Fitting a nanobody to an acidic site on a Streptomyces ankyrin repeat protein

This site poses a problem of mixed chemistry. Its helices present acidic side chains alongside glutamines and small residues, while the neighboring loops expose aromatic rings. A binder has to repay the cost of stripping water from the polar groups and fit the nonpolar surfaces at the same time. The target is an ankyrin repeat domain-containing protein from Streptomyces, possibly just one domain of it, and the binder is a nanobody (VHH).

Target sequence: MQPADSERYEMSPVHVAVETDDLAELTRLLDAGADPDEFDGYSGWTPLLHAIDREADGAVQTGKPLQAACTAVLLAYGADPERPSRDGLTPLHLAFQSRHDMAVRLIEAHTARRHAGE

Starting nanobody: QVQLVESGGGLVQAGDSLRLSCAASGRIPAINRMGWFRQALGKEREFVAVIKWAAGRTYYTDSVKGRFTISRDNAKNTVYLQMNSLKPEDTAVYYCARYDYDLVVSSHDESDVDYWGQGTQVTVSS

The two are predicted to dock like this:
Amino acid sequence: MQPADSERYEMSPVHVAVETDDLAELTRLLDAGADPDEFDGYSGWTPLLHAIDREADGAVQTGKPLQAACTAVLLAYGADPERPSRDGLTPLHLAFQSRHDMAVRLIEAHTARRHAGE
Amino acid sequence: QVQLVESGGGLVQAGDSLRLSCAASGRIPAINRMGWFRQALGKEREFVAVIKWAAGRTYYTDSVKGRFTISRDNAKNTVYLQMNSLKPEDTAVYYCARYDYDLVVSSHDESDVDYWGQGTQVTVSS
């Protein structure tokens, strides 16, 4: 029997680690060969987009300092800094709209490094 | 153009439960927030609960924490508010809201709401 509604949707382990800010589990999964650009079946987002959103939303909604650790780890493990969601949302667009200044800096640095190696 | 239609309101006794539904006329983008506000007679409309559509992450105003649960069903473009242990203070018109995805502000700030439902009355008698 297939799940019929969102209450039965299960995120993949990479996306769960991003959502729960579990950096150790995220790193373990990436070391084990998980795809850093794996689309989430529900949202159509990459883990990078997911991380940018969670980090920015968390800071705004809780008042806690903005963090960028999951974003940085994903990029370090080869996440494409320019890969959009299935609906066309780019990491840079989301980072700017979310005022996630650290993510902007990280995305731009990794984009520049990738283009320099071409 | 998105239309939001609430249902499930009614008259109940203190301690009862109700489930509100809000059906959207079109697909809700993954980046959006959907939420509930309420307005008691003679008071300003106030934030109740919000859900980030993609991740399912939720936030609540303090007075409803532990009693109310917001949830969503992407396939039906519907957001729900399960209201348990209702109190007379919960009496209000409950409004479904879809936030503007371009703004990064607290969910309490209704100035970021793009679309409102027509509202559904919840009345809790003592």
């Amino acid at each position: 029997m297939q799940p019929a509604d969102s209450e039965r949707y299960e995120m993949s382990p990479v996306h769960v680690a991003v959502e729960t800010d579990d950096l150790a589990e995220l790193t373990r999964l990436l070391d084990a060969g998980a795809d850093p650009d794996e689309f989430d079946g529900y949202s159509g987002w990459t883990p990078l987009l997911h991380a940018i959103d969670r980090e920015a939303d968390g800071a705004v909604q809780t008042g806690k300092p903005l963090q960028a650790a999951c974003t940085a780890v994903l990029l370090a493990y080869g996440a494409d800094p320019e890969r959009p969601s299935r609906d066309g949302l780019t990491p840079l667009h989301l980072a700017f709209q979310s005022r996630h200044d650290m993510a902007v800096r990280l995305i731009e640095a990794h984009t520049a490094r990738r283009h320099a190696g071409e | 153009q998105v239309q939001l239609v609430e249902s499930g309101g009614g008259l109940v006794q203190a301690g009862d439960s109700l489930r509100l539904s809000c059906a959207a006329s079109g697909r809700i983008p993954a980046i959006n927030r959907m939420g509930w506000f309420r307005q008691a007679l003679g008071k300003e409309r106030e934030f109740v609960a919000v859900i980030k559509w993609a991740a399912g992450r939720t936030y609540y105003t303090d007075s409803v924490k532990g009693r109310f649960t917001i949830s969503r069903d992407n396939a039906k473009n519907t957001v729900y508010l399960q209201m348990n242990s209702l109190k007379p203070e919960d009496t209000a018109v409950y409004y479904c809201a879809r936030y503007d995805y371009d703004l990064v502000v607290s969910s309490h700030d209704e100035s970021d709401v793009d679309y409102w439902g027509q509202g559904t009355q919840v009345t809790v008698s003592s």

Every structure and binding outcome here is a computer prediction, and none has been measured. Numbering runs sequentially along each chain, without an antibody numbering scheme. Each step changes the incumbent, meaning the best design so far, and is compared with it. The changed residues are always the binder's.

Step 1. Looking at lysine 52 to glutamate in CDR2 with tyrosine 101 to phenylalanine in CDR3, the predicted binding verdict is strongly unfavorable. In the starting design, Lys52 forms a salt bridge with the target's Asp53, and Tyr101 rests against the target's Gln97. The variant has no reliable pose from which to read new contacts. Putting a negative charge beside an aspartate is the likelier problem, since it turns attraction into repulsion, but the loss of the tyrosine hydroxyl cannot be judged separately. The starting design remains the incumbent.

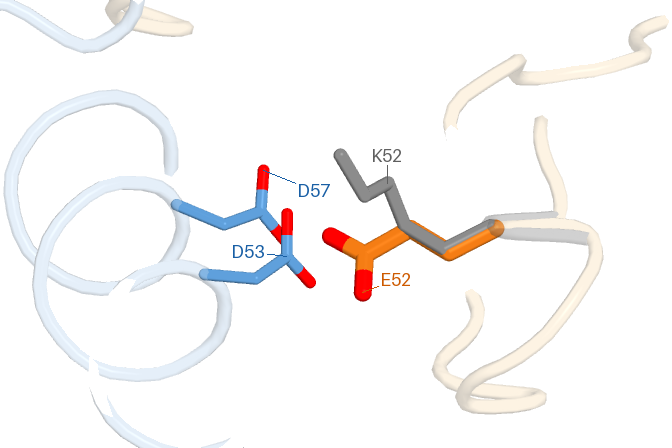
Lysine 52 to glutamate, laid onto the earlier pose near target Asp53 and Asp57, with the old side chain gray, the new one orange and target residues blue. Here and below, any dashes link polar atoms that lie close in one sampled model; the text goes by what most predictions agree on, which may be fewer bonds.

Step 2. For binding to the target, isoleucine 31 to serine in CDR1 is predicted to be harmful. Ile31 lies against the target's Trp45, and serine still reaches that ring, though with much less nonpolar surface to offer. Farther away, the binder's Ser107 loses a backbone hydrogen bond to the target's Gln61. Thinner cover for the tryptophan is a plausible cause, and the change is dropped.

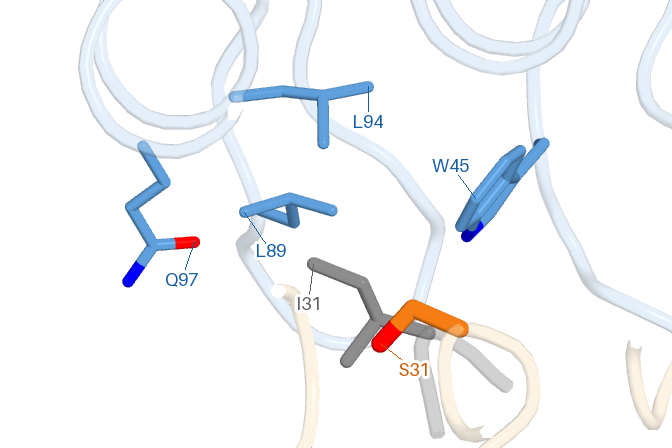
Isoleucine 31 to serine, with target Trp45, Leu89, Leu94 and Gln97.

Step 3. If arginine 57 to lysine in CDR2 and valine 104 to glycine in CDR3 are made together, the binder is expected to bind far worse. Arg57 forms salt bridges with the target's Glu19, Asp53 and Asp57 and leans on its Arg54, while Val104 touches the target's Ser98. No dependable pose emerges for the variant. Lysine keeps the charge but lacks the broad guanidinium group that can span several carboxylates, and glycine may loosen CDR3. Either could be responsible, and neither is kept.

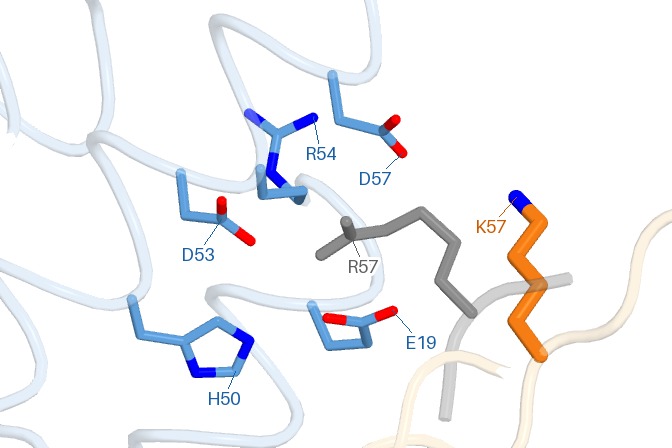
Arginine 57 to lysine, with target Glu19, His50, Asp53, Arg54 and Asp57.

Step 4. Looking at valine 104 to alanine with histidine 108 to arginine, both in CDR3, the computed binding verdict is favorable. Position 104 moves its contact from the target's Ser98 to Arg99. His108 has no consistent partner, and the arginine replacing it only grazes the target's Gln61. Elsewhere, the binder's Asp102 gains a salt bridge with Arg99 and its Ile31 meets the target's Leu89, although Ser107 gives up its backbone hydrogen bond to Gln61. A smaller residue at 104 may let the loop settle differently, but the credit belongs to the pair. Both changes enter the incumbent.

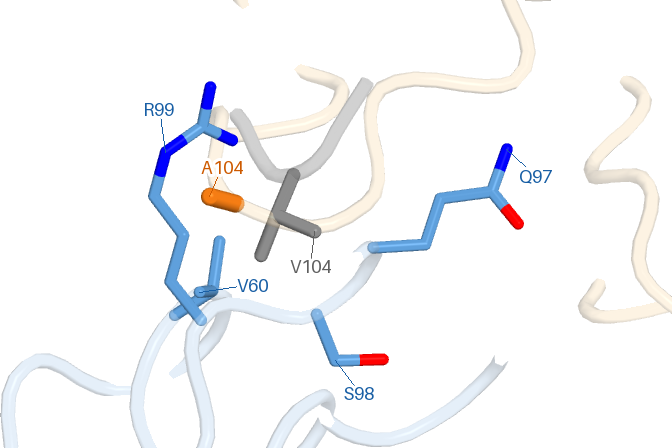
Valine 104 to alanine, with target Val60, Gln97, Ser98 and Arg99.

Step 5. For binding to the target, isoleucine 31 to threonine in CDR1 with leucine 103 to phenylalanine in CDR3 is predicted to be beneficial. Thr31 sits against the target's Trp45, whereas the incumbent's isoleucine touches Leu89. Phe103 meets the target's Gln97 and Ser98 just as leucine does, but with a broader, flatter face.

The pose also shifts. The binder's Ala30 comes against the target's Tyr42 and Ser43, and its Arg33 gains a salt bridge with Asp53. In exchange, the binder's Arg27 leaves the target's Asp87, Ala54 leaves Trp45, and Arg72 leaves Tyr42. The gain may come from this reseating, which brings another arginine to the acidic patch. Both changes are carried forward.

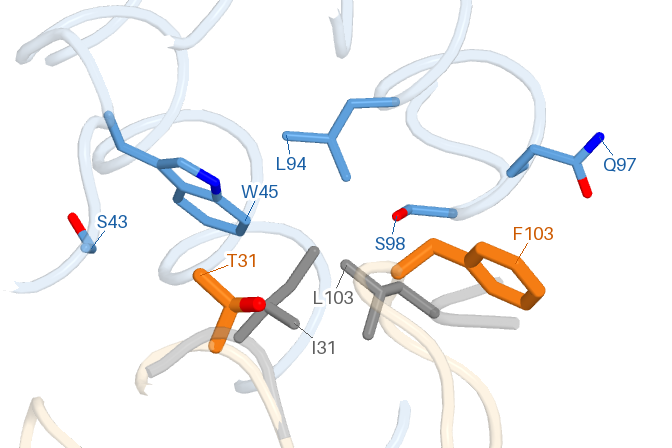
Leucine 103 to phenylalanine and isoleucine 31 to threonine, with the old binder laid onto the new pose beside target Ser43, Trp45, Leu94, Gln97 and Ser98.

Step 6. If alanine 54 to leucine is made in CDR2, the binder is expected to bind much more weakly. Both side chains contact the target's Tyr42, but with leucine the pose moves. The binder's Arg27, Ala55 and Phe103 pick up contacts with the target's Tyr42, Glu19 and Leu94, respectively. Meanwhile its Arg33 loses the salt bridge to Asp53, Tyr59 comes off Asp57, and Asn74 comes off Tyr42. The extra bulk appears to lever the binder out of its seat, so alanine stays.

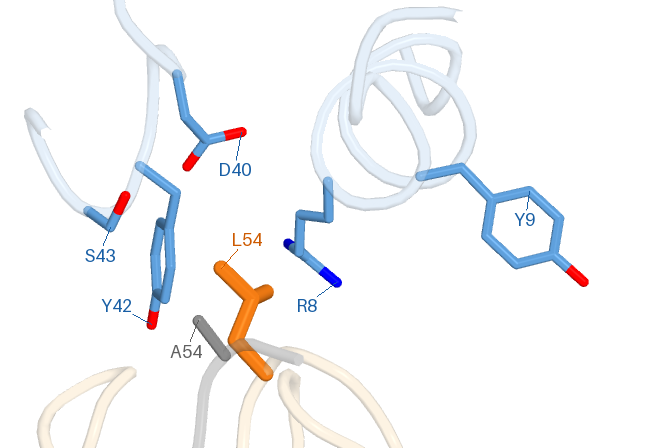
Alanine 54 to leucine, with target Arg8, Tyr9, Asp40, Tyr42 and Ser43.

Step 7. Looking at arginine 57 to isoleucine with tyrosine 59 to arginine, both in CDR2, the modelled binding verdict is heavily unfavorable. The incumbent's Tyr59 lies along the target's Asp57, Gly58, Gln61 and Thr62 and hydrogen bonds to the Gly58 backbone, while Arg57 engages the acidic patch. The variant finds no convincing pose. Isoleucine cannot pair with carboxylates, and an arginine two positions along apparently does not make up for the loss of both original side chains. The incumbent stands.

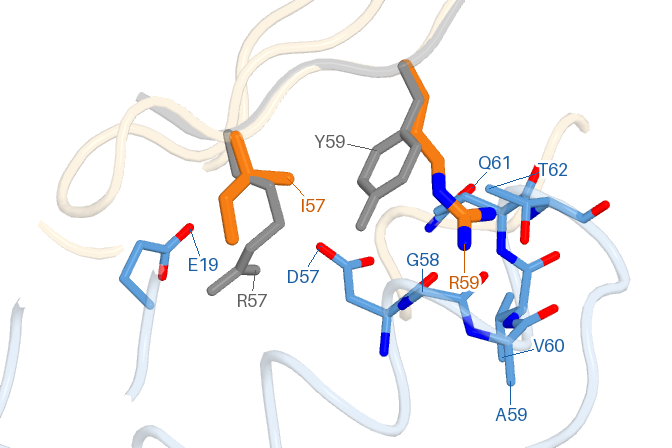
Arginine 57 to isoleucine and tyrosine 59 to arginine, laid onto the earlier pose near target Glu19 and the stretch from Asp57 to Thr62.

Step 8. For binding to the target, alanine 30 to glutamine in CDR1 with alanine 104 to serine in CDR3 is predicted to be very harmful. Ala30 fits against the target's Tyr42 and Ser43, whereas glutamine goes to Trp45. Ala104 now nestles against the target's Ala56 and Asp57, with a backbone hydrogen bond to Ser98, but serine merely brushes Val60 and Arg99.

The pose shifts and recovers the contacts given up in step 5, while the binder's Arg33 loses its salt bridges to Asp53 and Asp57 and its Trp53 loses a hydrogen bond to Tyr42. One or both of these snug spots probably suit a methyl group better than a larger, polar side chain. Both alanines stay.

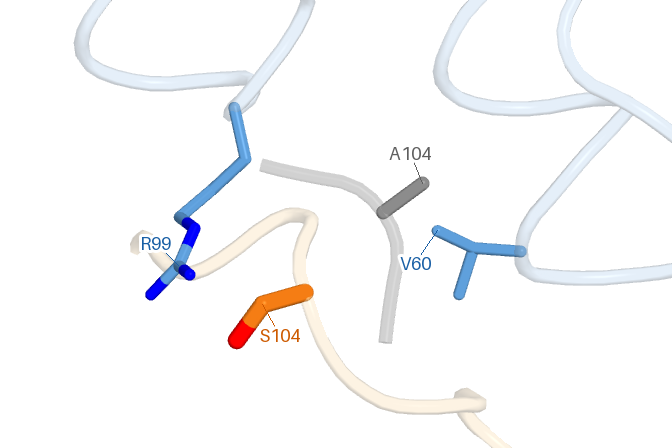
Alanine 104 to serine, with the old binder laid onto the new pose beside target Val60 and Arg99.

Step 9. If valine 105 to isoleucine is made in CDR3, the binder is expected to bind better. Either residue makes a backbone hydrogen bond to the target's Gln61, so the contact at this position does not explain the gain. The differences lie elsewhere: the binder's Arg57 now also rests against the target's Asp57, and its Asp102 meets Trp45. Isoleucine keeps valine's branched shape and adds a carbon, which may subtly adjust how the loop sits. It joins the incumbent.

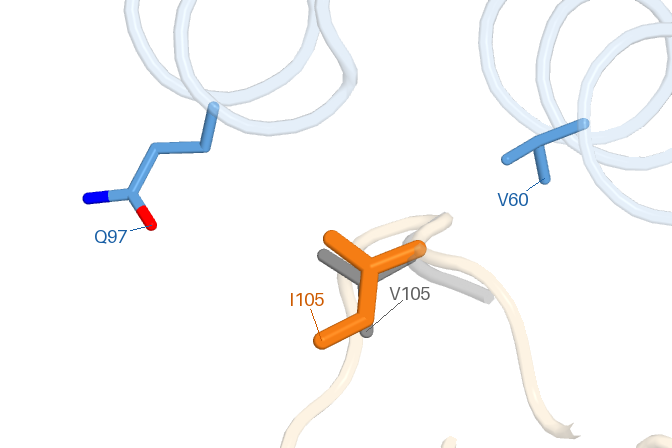
Valine 105 to isoleucine, with target Val60 and Gln97.

Step 10. Looking at alanine 30 to proline with threonine 31 to isoleucine, both in CDR1, the predicted binding verdict is strongly unfavorable. Position 30 keeps the target's Ser43 but loses Tyr42, and position 31 keeps Trp45 but loses Ser43. The binder's Trp53 and Ala104 gain contacts with the target's Tyr42 and Ser98. However, Arg33 loses its salt bridge to Asp53, Arg57 no longer lies against Glu19, and Tyr59 loses its hydrogen bond to Gly58. Proline may constrain the loop awkwardly, or isoleucine may be too bulky for this pose. Neither is kept.

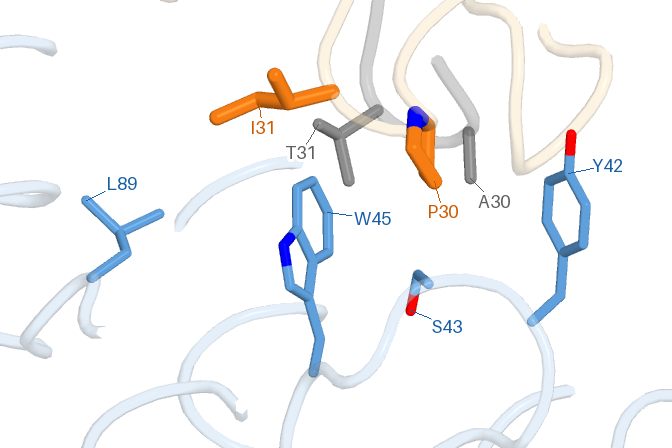
Alanine 30 to proline and threonine 31 to isoleucine, with target Tyr42, Ser43, Trp45 and Leu89.

Step 11. For binding to the target, arginine 33 to glycine in CDR1 with tyrosine 59 to leucine in CDR2 is computed to be severely harmful. Arg33 bridges to the target's Asp53 and Asp57, while glycine makes no lasting contact. Leu59 only skims the target's Gln61, lacking both the ring that covers the helix and the hydroxyl that can reach its backbone. The binder adopts a different pose, plausibly because two anchors vanish at once. The incumbent is unchanged.

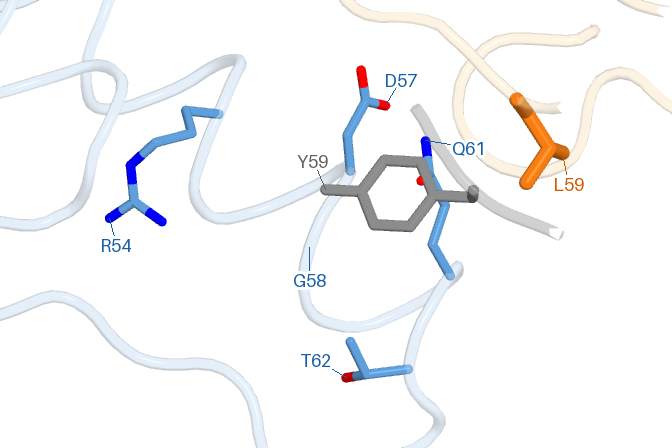
Tyrosine 59 to leucine, with target Arg54, Asp57, Gly58, Gln61 and Thr62.

Step 12. If arginine 57 to histidine in CDR2 and phenylalanine 103 to asparagine in CDR3 are made, the binder is expected to bind far worse. The incumbent holds the target's acidic patch through Arg57 and covers its Gln97 with Phe103, but the variant cannot be placed with any confidence. Histidine is shorter than arginine and mostly uncharged at neutral pH, and asparagine removes a broad nonpolar face. Both losses could contribute, and the pair is discarded.

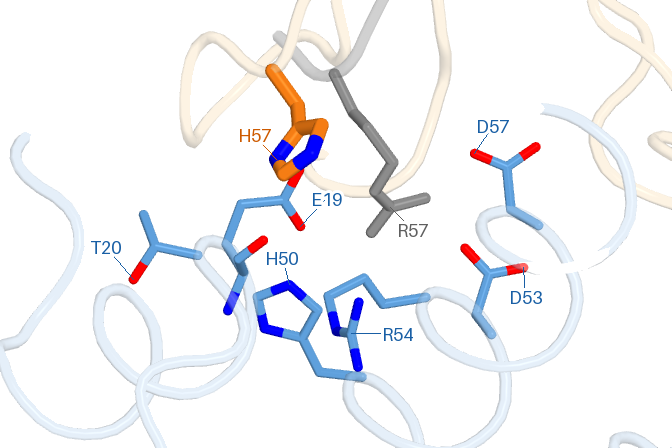
Arginine 57 to histidine, with target Glu19, Thr20, His50, Asp53, Arg54 and Asp57.

Step 13. Looking at serine 106 to leucine in CDR3, the modelled binding verdict is very unfavorable. Both residues make only glancing contact with the target's Val60 and Gln61, so the local contacts do not account for it. The pose shifts, and over in CDR1, Ala30 and Thr31 lose the target's Ser43, with Thr31 also losing Trp45. Leucine may disturb the shape of CDR3 enough to tilt the whole binder. Serine stays.

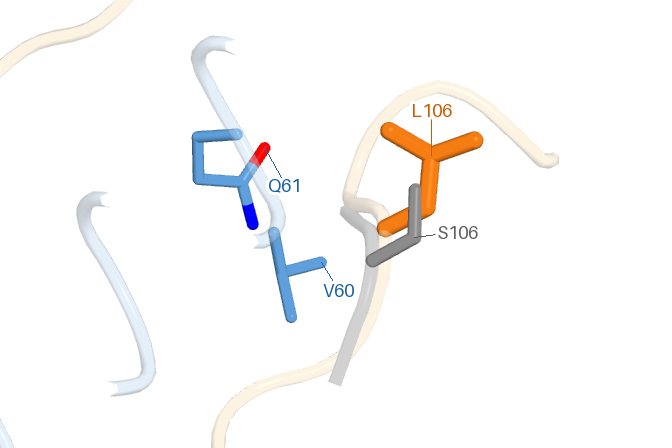
Serine 106 to leucine, with target Val60 and Gln61.

Step 14. For binding to the target, phenylalanine 103 to leucine in CDR3 is predicted to be highly detrimental. Phe103 rests on the target's Gln97, while leucine contacts Ser98 and the pose moves. The binder's Arg27 returns to the target's Asp87 and Ala104 returns to Arg99. Its Ala30 loses Tyr42, Thr31 loses Ser43, and Arg33 loses the salt bridge to Asp53. Because this reverses one change from step 5 on its own, it shows that phenylalanine matters to the incumbent's prediction, probably by holding the newer pose. Phenylalanine stays.

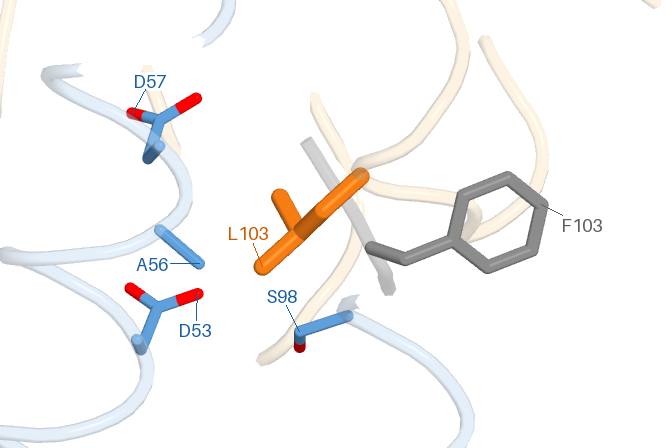
Phenylalanine 103 to leucine, with the old binder laid onto the new pose beside target Asp53, Ala56, Asp57 and Ser98.

Step 15. If alanine 55 to tryptophan and arginine 57 to lysine are made in CDR2, the binder is expected to bind much worse. Ala55 hardly reaches the target's Met11 and Glu19. Tryptophan spreads across both, along with Asp40, Ser43, Trp45 and His50, and hydrogen bonds to Asp53. Yet Lys57 makes none of the arginine's salt bridges and only grazes Glu19. The pose shifts, pulling the binder's Tyr59 off the target's Gly58 and Thr62. The tryptophan may crowd out its neighbor, or lysine may be inadequate by itself. Either way, the added contact does not seem to repay the losses, and both changes are dropped.

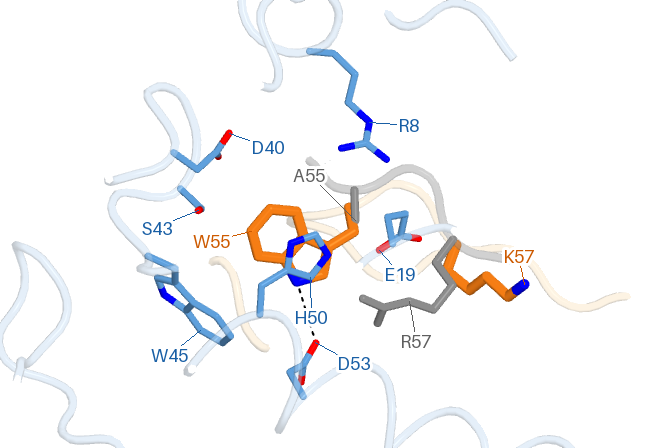
Alanine 55 to tryptophan and arginine 57 to lysine, with target Arg8, Glu19, Asp40, Ser43, Trp45, His50 and Asp53.

The best design overall is the incumbent from step 9, which differs from the start at Thr31, Phe103, Ala104, Ile105 and Arg108. It is predicted to bind far better than the starting nanobody, and its interface is modelled with confidence.

Final nanobody: QVQLVESGGGLVQAGDSLRLSCAASGRIPATNRMGWFRQALGKEREFVAVIKWAAGRTYYTDSVKGRFTISRDNAKNTVYLQMNSLKPEDTAVYYCARYDYDFAISSRDESDVDYWGQGTQVTVSS

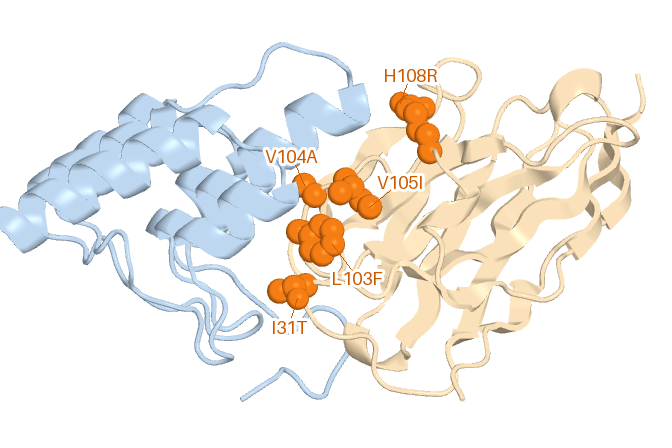
The whole final complex, with the target pale blue, the binder pale orange and the side chains that differ from the start as orange spheres.

For this target, the predictions favor long, positively charged side chains facing its Glu19, Asp53 and Asp57, supplied here by the binder's Arg33, Lys52 and Arg57. Every variant that replaces one of these fares far worse, although each also carries a second change. Along the target's helix from Asp57 to Thr62, they favor a ring with a hydroxyl, the binder's Tyr59. The target's Gln61 takes hydrogen bonds from the binder's Ile105, Ser107 and Arg108, largely through backbone atoms, so loop shape probably matters as much as side chain chemistry there.

Against the target's Gln97, the predictions prefer phenylalanine to leucine at binder position 103, followed by a small alanine at 104 and isoleucine over valine at 105. Around the target's Tyr42, Ser43 and Trp45, the best design uses the compact Ala30, Thr31 and Ala54, with a hydrogen bond from Trp53 and framework support from Asn74. The predictions argue against extra bulk at binder positions 54 and 106, against facing the acidic patch with acidic or uncharged replacements, and against new contacts that cost the binder its salt bridges to that patch.